The target is bacterial phosphopantetheine adenylyltransferase.

Target sequence: MKKIVTYPGTFDPITNGHLEIIERASKIFDEVAVLVAKRDEKNTLFSLDERIEIVKSCVTHIKNVKVDKLDKLLVDYLKEHKINLVLRGLRSYKDFEYEKEMFEANITMLKDLEIIFMIATPHTAFISSSLIKEIALNGGDVSQFVPKEVNKRLKEKLRR

Starting nanobody, numbered sequentially along the chain: QVQLVESGGGLVQPGGSLRLSCAASGFTIIYYIMNWYRQVPGQGLEWVTSIFLNGITRYADSVKGRFTVSRDNPKSTVSLQMNSLKPEDTGVYYCMARDAIDYEDRHWGQGTQVTVSS

Co-folded model of the target and the binder:
């Protein structure tokens, strides 16, 4: 049976933490479906199309990664595509408490749902898209925390 | 600007009722788990209830059967009906929106005071 795992996120932008999780998952599952979540564009740095384009550019070296938009509830996407596996990254013990709450809610919404947790490595555990945006908006160098394409796109977006 | 604004707080006698409202602006709540928390005097911040994207609700044991949460996605509002209020329900009630996918993406309201006393 082909094992497809979904990895949903806003990816605004994708970080080295996200990419590391994707790379590790690609070695475990038959396919990793990276789902880029639609959100109000006034509340994201990059548009949905920009975020999809950026994610695709960061994973071109990985053969079994597919990038798709998520423009509906995650559980509806899973039902439509007949996928029951969701990958979540864990960066800290506090994140696990939140993830437990989210899992309990998600299983009531889709009973066949399985959530796979992948523990972030220590050197990427502190990296979040929010932190990256905060540093970059204040003129800081984020090159060591994000893929090269993301660093380039951040510089271009923030010059505007 | 993303903003949550609570309203409907006030002074009520024990056994009474209040209905709190939380209005969201600058974003739509359809992709968010909507939550109520309260700051009770002498205690830390306490989770009260959550309402999930499909309408499923969860309640703290201390409020089960007395409180009812609801959401109106087209109006971007969440309501908390509080019945059979007790003095220990006194506190500042906060609305919080948590992104159901990027749960670090959270928005908090300023809070509304609920006082239950004779």
């Amino acid at each position: 049976m082909k094992k497809i795992v979904t990895y949903p996120g806003t990816f605004d932008p994708i970080t080295n933490g996200h990419l590391e999780i994707i790379e590790r998952a690609s070695k475990i599952f038959d396919e990793v479906a990276v789902l880029v979540a639609k959100r109000d564009e006034k509340n994201t740095l990059f548009s949905l199309d920009e975020r999809i384009e950026i994610v695709k550019s960061c994973v071109t070296h990985i053969k079994n990664v597919k990038v798709d938009k998520l423009d509906k509830l995650l559980v509806d996407y899973l039902k439509e595509h007949k996928i029951n596996l969701v990958l979540r990254g864990l960066r800290s013990y506090k994140d696990f408490e939140y993830e437990k709450e989210m899992f309990e809610a998600n299983i009531t919404m889709l009973k066949d749902l399985e959530i796979i947790f992948m523990i972030a490595t220590p050197h990427t555990a502190f990296i979040s898209s929010s932190l990256i945006k905060e540093i970059a908006l204040n003129g800081g160098d984020v090159s060591q925390f994000v893929p090269k394409e993301v660093n380039k796109r951040l510089k271009e977006k923030l010059r505007r | 600007q993303v903003q949550l604004v609570e309203s409907g707080g006030g002074l009520v006698q024990p056994g009474g009722s209040l209905r709190l409202s939380c209005a969201a602006s600058g974003f739509t709540i359809i992709y968010y788990i909507m939550n109520w928390y309260r700051q009770v005097p002498g205690q830390g911040l306490e989770w009260v209830t959550s309402i999930f994207l499909n309408g499923i609700t969860r309640y703290a044991d201390s409020v089960k059967g007395r409180f009812t949460v609801s959401r109106d996605n087209p109006k971007s509002t969440v309501s908390l009906q509080m019945n059979s209020l007790k003095p220990e329900d006194t506190g500042v009630y906060y609305c919080m929106a948590r992104d159901a996918i990027d749960y670090e993406d959270r928005h908090w309201g300023q809070g509304t005071q609920v006082t239950v006393s004779s």

All structures and effects described here come from a prediction model, and real binding may differ.

The first step, D99T in CDR3, is strongly disfavored by the calculation. The binder's Asp99 forms a salt bridge with the target's Arg39, and with threonine there the model finds no reliable way to dock the nanobody. Threonine is uncharged, so the lost ion pair is the likely cause.

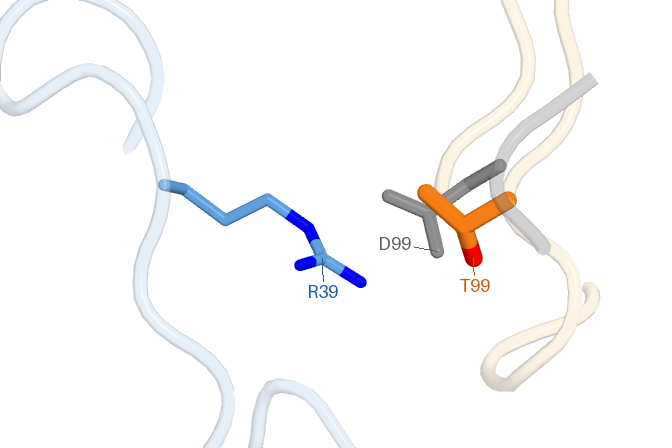
D99T beside the target's Arg39, with the old side chain in gray, the new one in orange and target residues in blue. Here and below, any dashes link polar atoms that lie close in one sampled model; the text counts only contacts that most of the models share.

N35F, in CDR1, is predicted to weaken binding. Asn35 has no consistent contact with the target, whereas the phenylalanine rests against the target's Tyr98, and the binder's Arg58 gains packing with the target's Glu104. These gains do not explain the result; perhaps the ring is too bulky for this position.

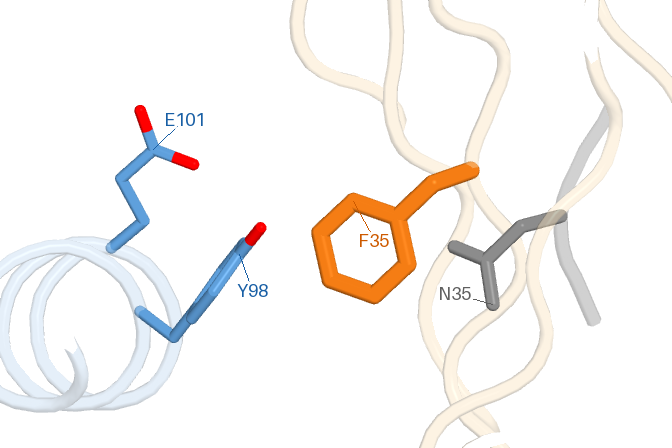
N35F with the target's Tyr98 and Glu101.

With G26P, also in CDR1, the nanobody is predicted to bind more weakly. Gly26 makes a backbone hydrogen bond to the target's Asn43, which disappears with proline. The binder's Tyr32 and Asp102 gain contacts, while its Ile101 loses the target's Pro8. Proline restricts the backbone and has no amide hydrogen, and either property could cost the bond.

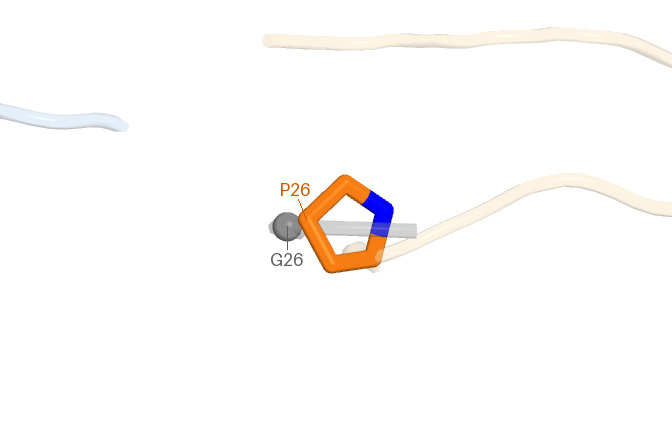
G26P, with no target residue near enough to be drawn.

The CDR2 mutation I56N is expected to reduce affinity sharply. Ile56 only grazes the target's Thr108, yet the asparagine variant has no trustworthy docked position. So light a contact hardly accounts for this, though a hydrophobic side chain here may support the loop.

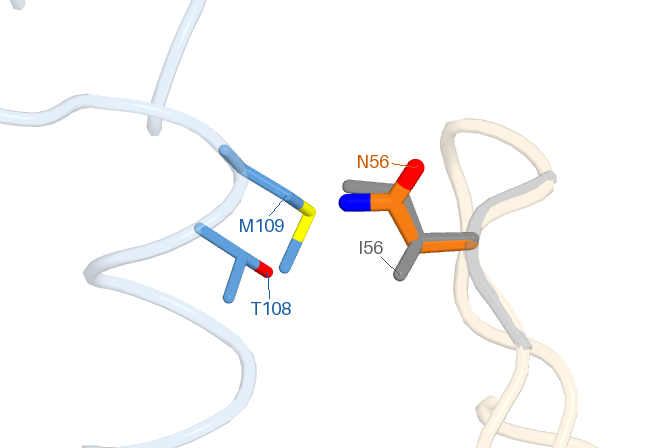
I56N, overlaid on the template's pose, with the target's Thr108 and Met109.

Next, D102E in CDR3 is predicted to impair binding. Glutamate keeps both of aspartate's hydrogen bonds to the target's Thr10, including the one to its backbone, and adds packing there. However, the binder's neighboring Ile101 loses contact with the target's Pro8, suggesting that the longer side chain nudges the loop out of place.

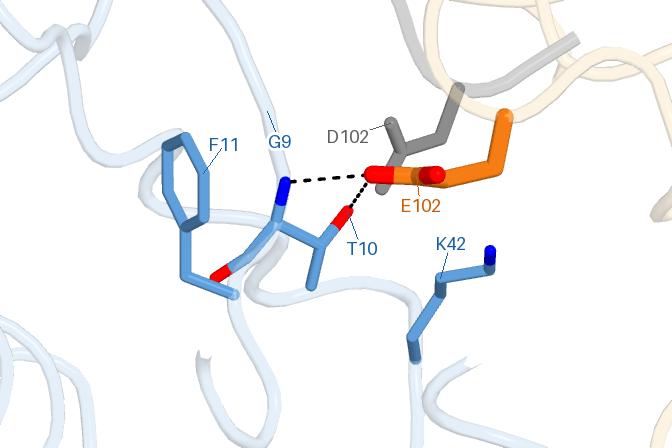
D102E with the target's Gly9, Thr10, Phe11 and Lys42.

F27L, in CDR1, is disfavored by the calculation. Phe27 brushes the target's Asp40 and Asn43, leucine brushes Glu41 instead, and the binder's Tyr32 gains a hydrogen bond to the target's Arg39. These contacts offer no clear explanation, but the aromatic ring may help to shape CDR1.

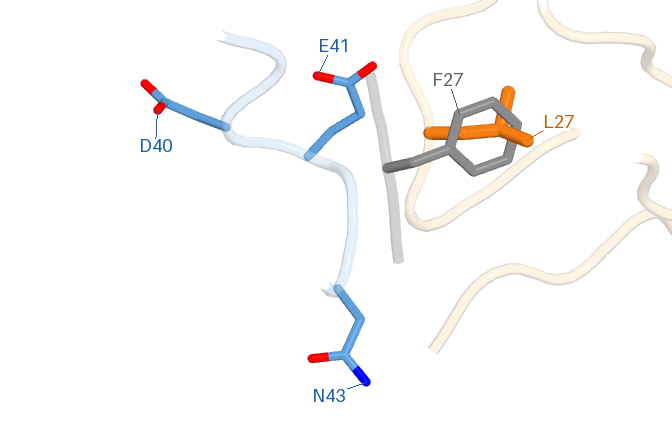
F27L with the target's Asp40, Glu41 and Asn43.

Y103D, in CDR3, is predicted to weaken binding. Tyr103 lies against the target's Tyr98 and Glu99 and hydrogen-bonds to the latter. Aspartate keeps the Tyr98 contact and forms a salt bridge with the target's Arg91, but it loses Glu99 and sits near the like-charged Asp95. That loss and the repulsion probably outweigh both the bridge and the extra packing gained by the binder's Ile101 and Glu104.

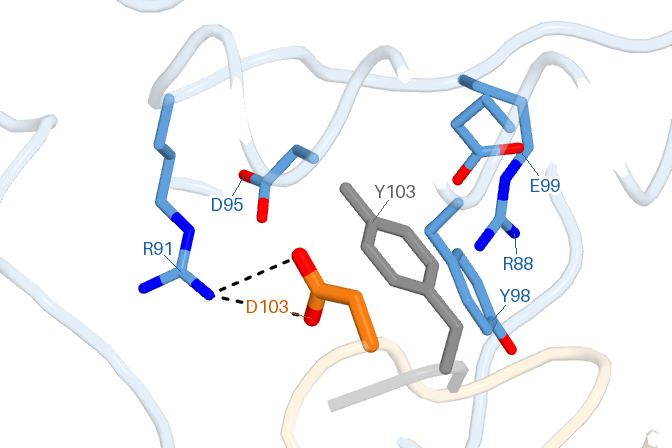
Y103D with the target's Arg88, Arg91, Asp95, Tyr98 and Glu99.

D102S leaves predicted binding essentially unchanged, and the template stays as it is. Serine keeps one hydrogen bond to the target's Thr10 but loses the one to its backbone. Together with D102E, this suggests that a short side chain matters more here than a negative charge.

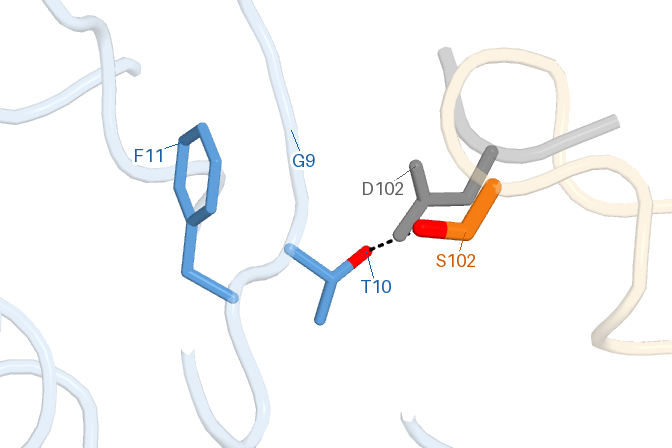
D102S with the target's Gly9, Thr10 and Phe11.

I33T, in CDR1, is predicted to improve binding and enters the template. Ile33 packs against the target's Met102, whereas threonine hydrogen-bonds to the target's Tyr98, and the binder's Tyr31 gains contact with the target's Lys38. Threonine retains isoleucine's branched shape but is smaller and carries a hydroxyl, which may suit a spot beside tyrosine's polar tip.

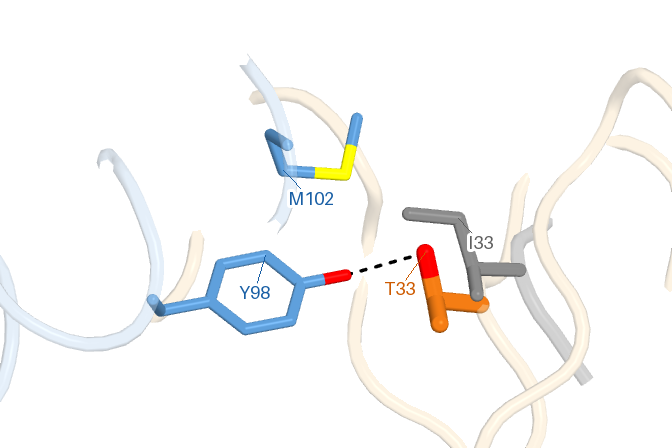
I33T with the target's Tyr98 and Met102.

Adding L53P in CDR2 is expected to enhance affinity, so this mutation is carried forward too. Proline sits against the target's Leu73 just as leucine does, and the differences lie elsewhere. The binder's Tyr31 trades the target's Lys38 for renewed contact with Lys72 and a hydrogen bond to the Asp71 backbone. The binder's Ala100 reaches the target's Met102, while its Asp102 loses a hydrogen bond to Thr10. Proline may stiffen CDR2 in a shape that seats the neighboring loops better.

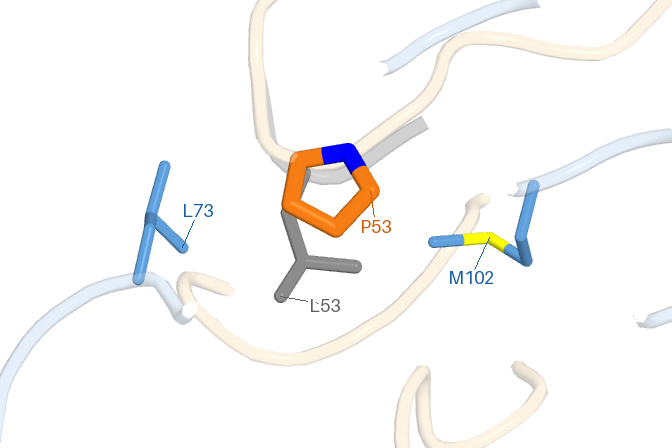
L53P with the target's Leu73 and Met102.

With N54I, next door in CDR2, the nanobody is predicted to bind more tightly, and this variant becomes the template. Asn54 touches the target's Met109 and hydrogen-bonds to the backbone of Ala105. Isoleucine gives up that bond and packs against both residues. On this nonpolar stretch of helix, burying a hydrocarbon side chain is probably worth more than one hydrogen bond.

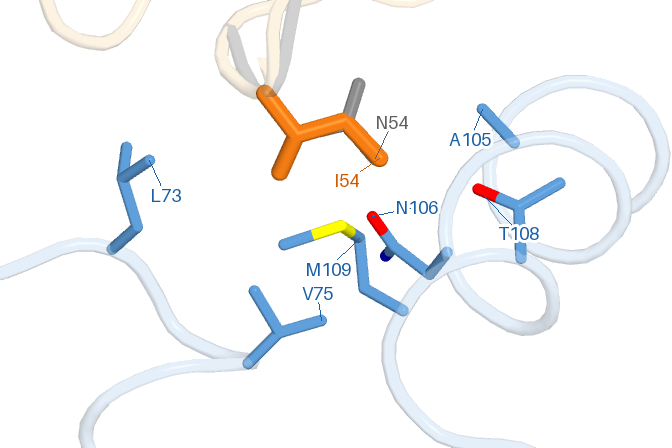
N54I with the target's Leu73, Val75, Ala105, Asn106, Thr108 and Met109.

T33H is expected to reduce affinity. In the current template, Thr33 makes only glancing contact with the target's Met102, whereas histidine presses on both Met102 and Tyr98. The binder's Arg58 gains a salt bridge to the target's Glu104, but its Ile56 loses the target's Ala105. Since isoleucine also trails threonine here, small size may matter more than the hydrogen bond seen earlier.

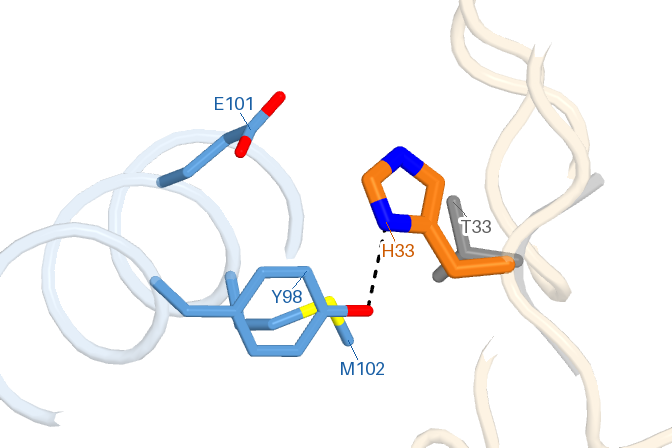
T33H with the target's Tyr98, Glu101 and Met102.

I101D, in CDR3, is predicted to impair binding severely. Ile101 nestles against the target's Pro8 and Gly9 and makes a backbone hydrogen bond to Arg88. With aspartate, the model cannot place the nanobody with confidence. Forcing a charge into a spot that suits a hydrophobic side chain is the probable cause.

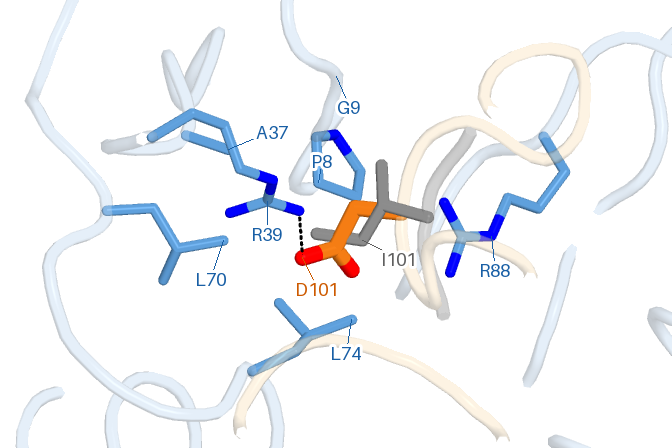
I101D with the target's Pro8, Gly9, Ala37, Arg39, Leu70, Leu74 and Arg88.

G26A is neither favored nor disfavored by the calculation and is not adopted. Alanine preserves the backbone hydrogen bond to the target's Asn43 that proline loses. The position therefore seems to need that backbone contact more than glycine itself.

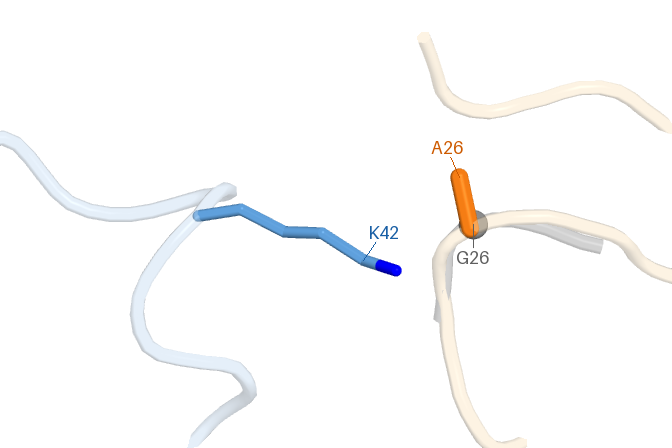
G26A with the target's Lys42.

F52L, in CDR2, is predicted to weaken binding. Phe52 spans the target's Glu101, Met102 and Ala105, while leucine reaches only the first two. The binder's Asp102 regains a hydrogen bond to the backbone of the target's Thr10, but this apparently cannot make up for covering less of the helix.

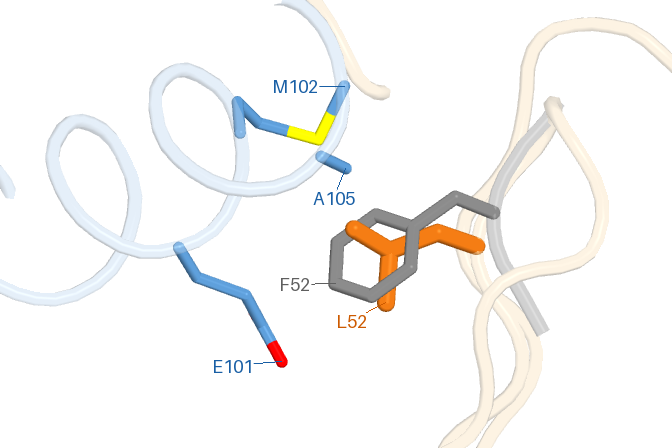
F52L with the target's Glu101, Met102 and Ala105.

The best design overall carries I33T/L53P/N54I. It has a confidently modelled interface and is predicted to bind much more tightly than the starting nanobody.

Final sequence: QVQLVESGGGLVQPGGSLRLSCAASGFTIIYYTMNWYRQVPGQGLEWVTSIFPIGITRYADSVKGRFTVSRDNPKSTVSLQMNSLKPEDTGVYYCMARDAIDYEDRHWGQGTQVTVSS

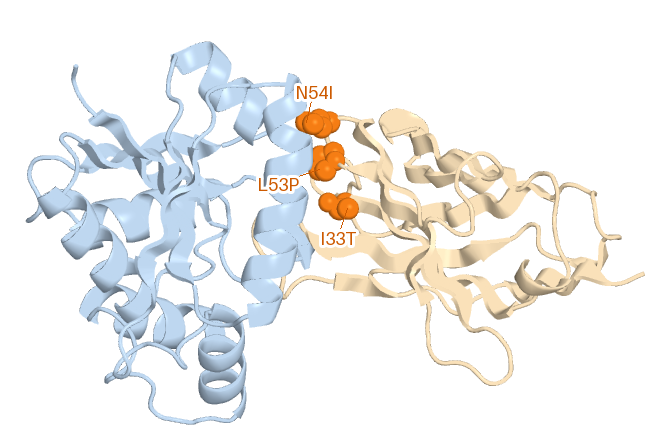
The whole final complex, with the target in pale blue, the binder in pale orange and the side chains that differ from the start as orange spheres.

Against this target, the predictions favor a CDR3 with an acidic residue at 99 to pair with the target's Arg39, a hydrophobic one at 101 against Pro8 and Gly9, and tyrosine at 103 against Tyr98 and Glu99. In CDR2 they favor a nonpolar face: an aromatic ring at 52, proline at 53 beside the target's Leu73, and isoleucines at 54 and 56 along the helix bearing Ala105 and Met109. In CDR1 they favor phenylalanine at 27, a small residue such as threonine at 33, and glycine or alanine at 26. The binder's Tyr31, Arg58, Arg98 and Glu104 also contact the target in the final model, but their importance is untested.

The predictions argue most strongly against removing the charge at binder position 99, adding one at 101, or putting asparagine at 56. They also disfavor proline at 26, bulky rings at 33 and 35, a longer side chain at 102, and an acid at 103, close to the target's Asp95.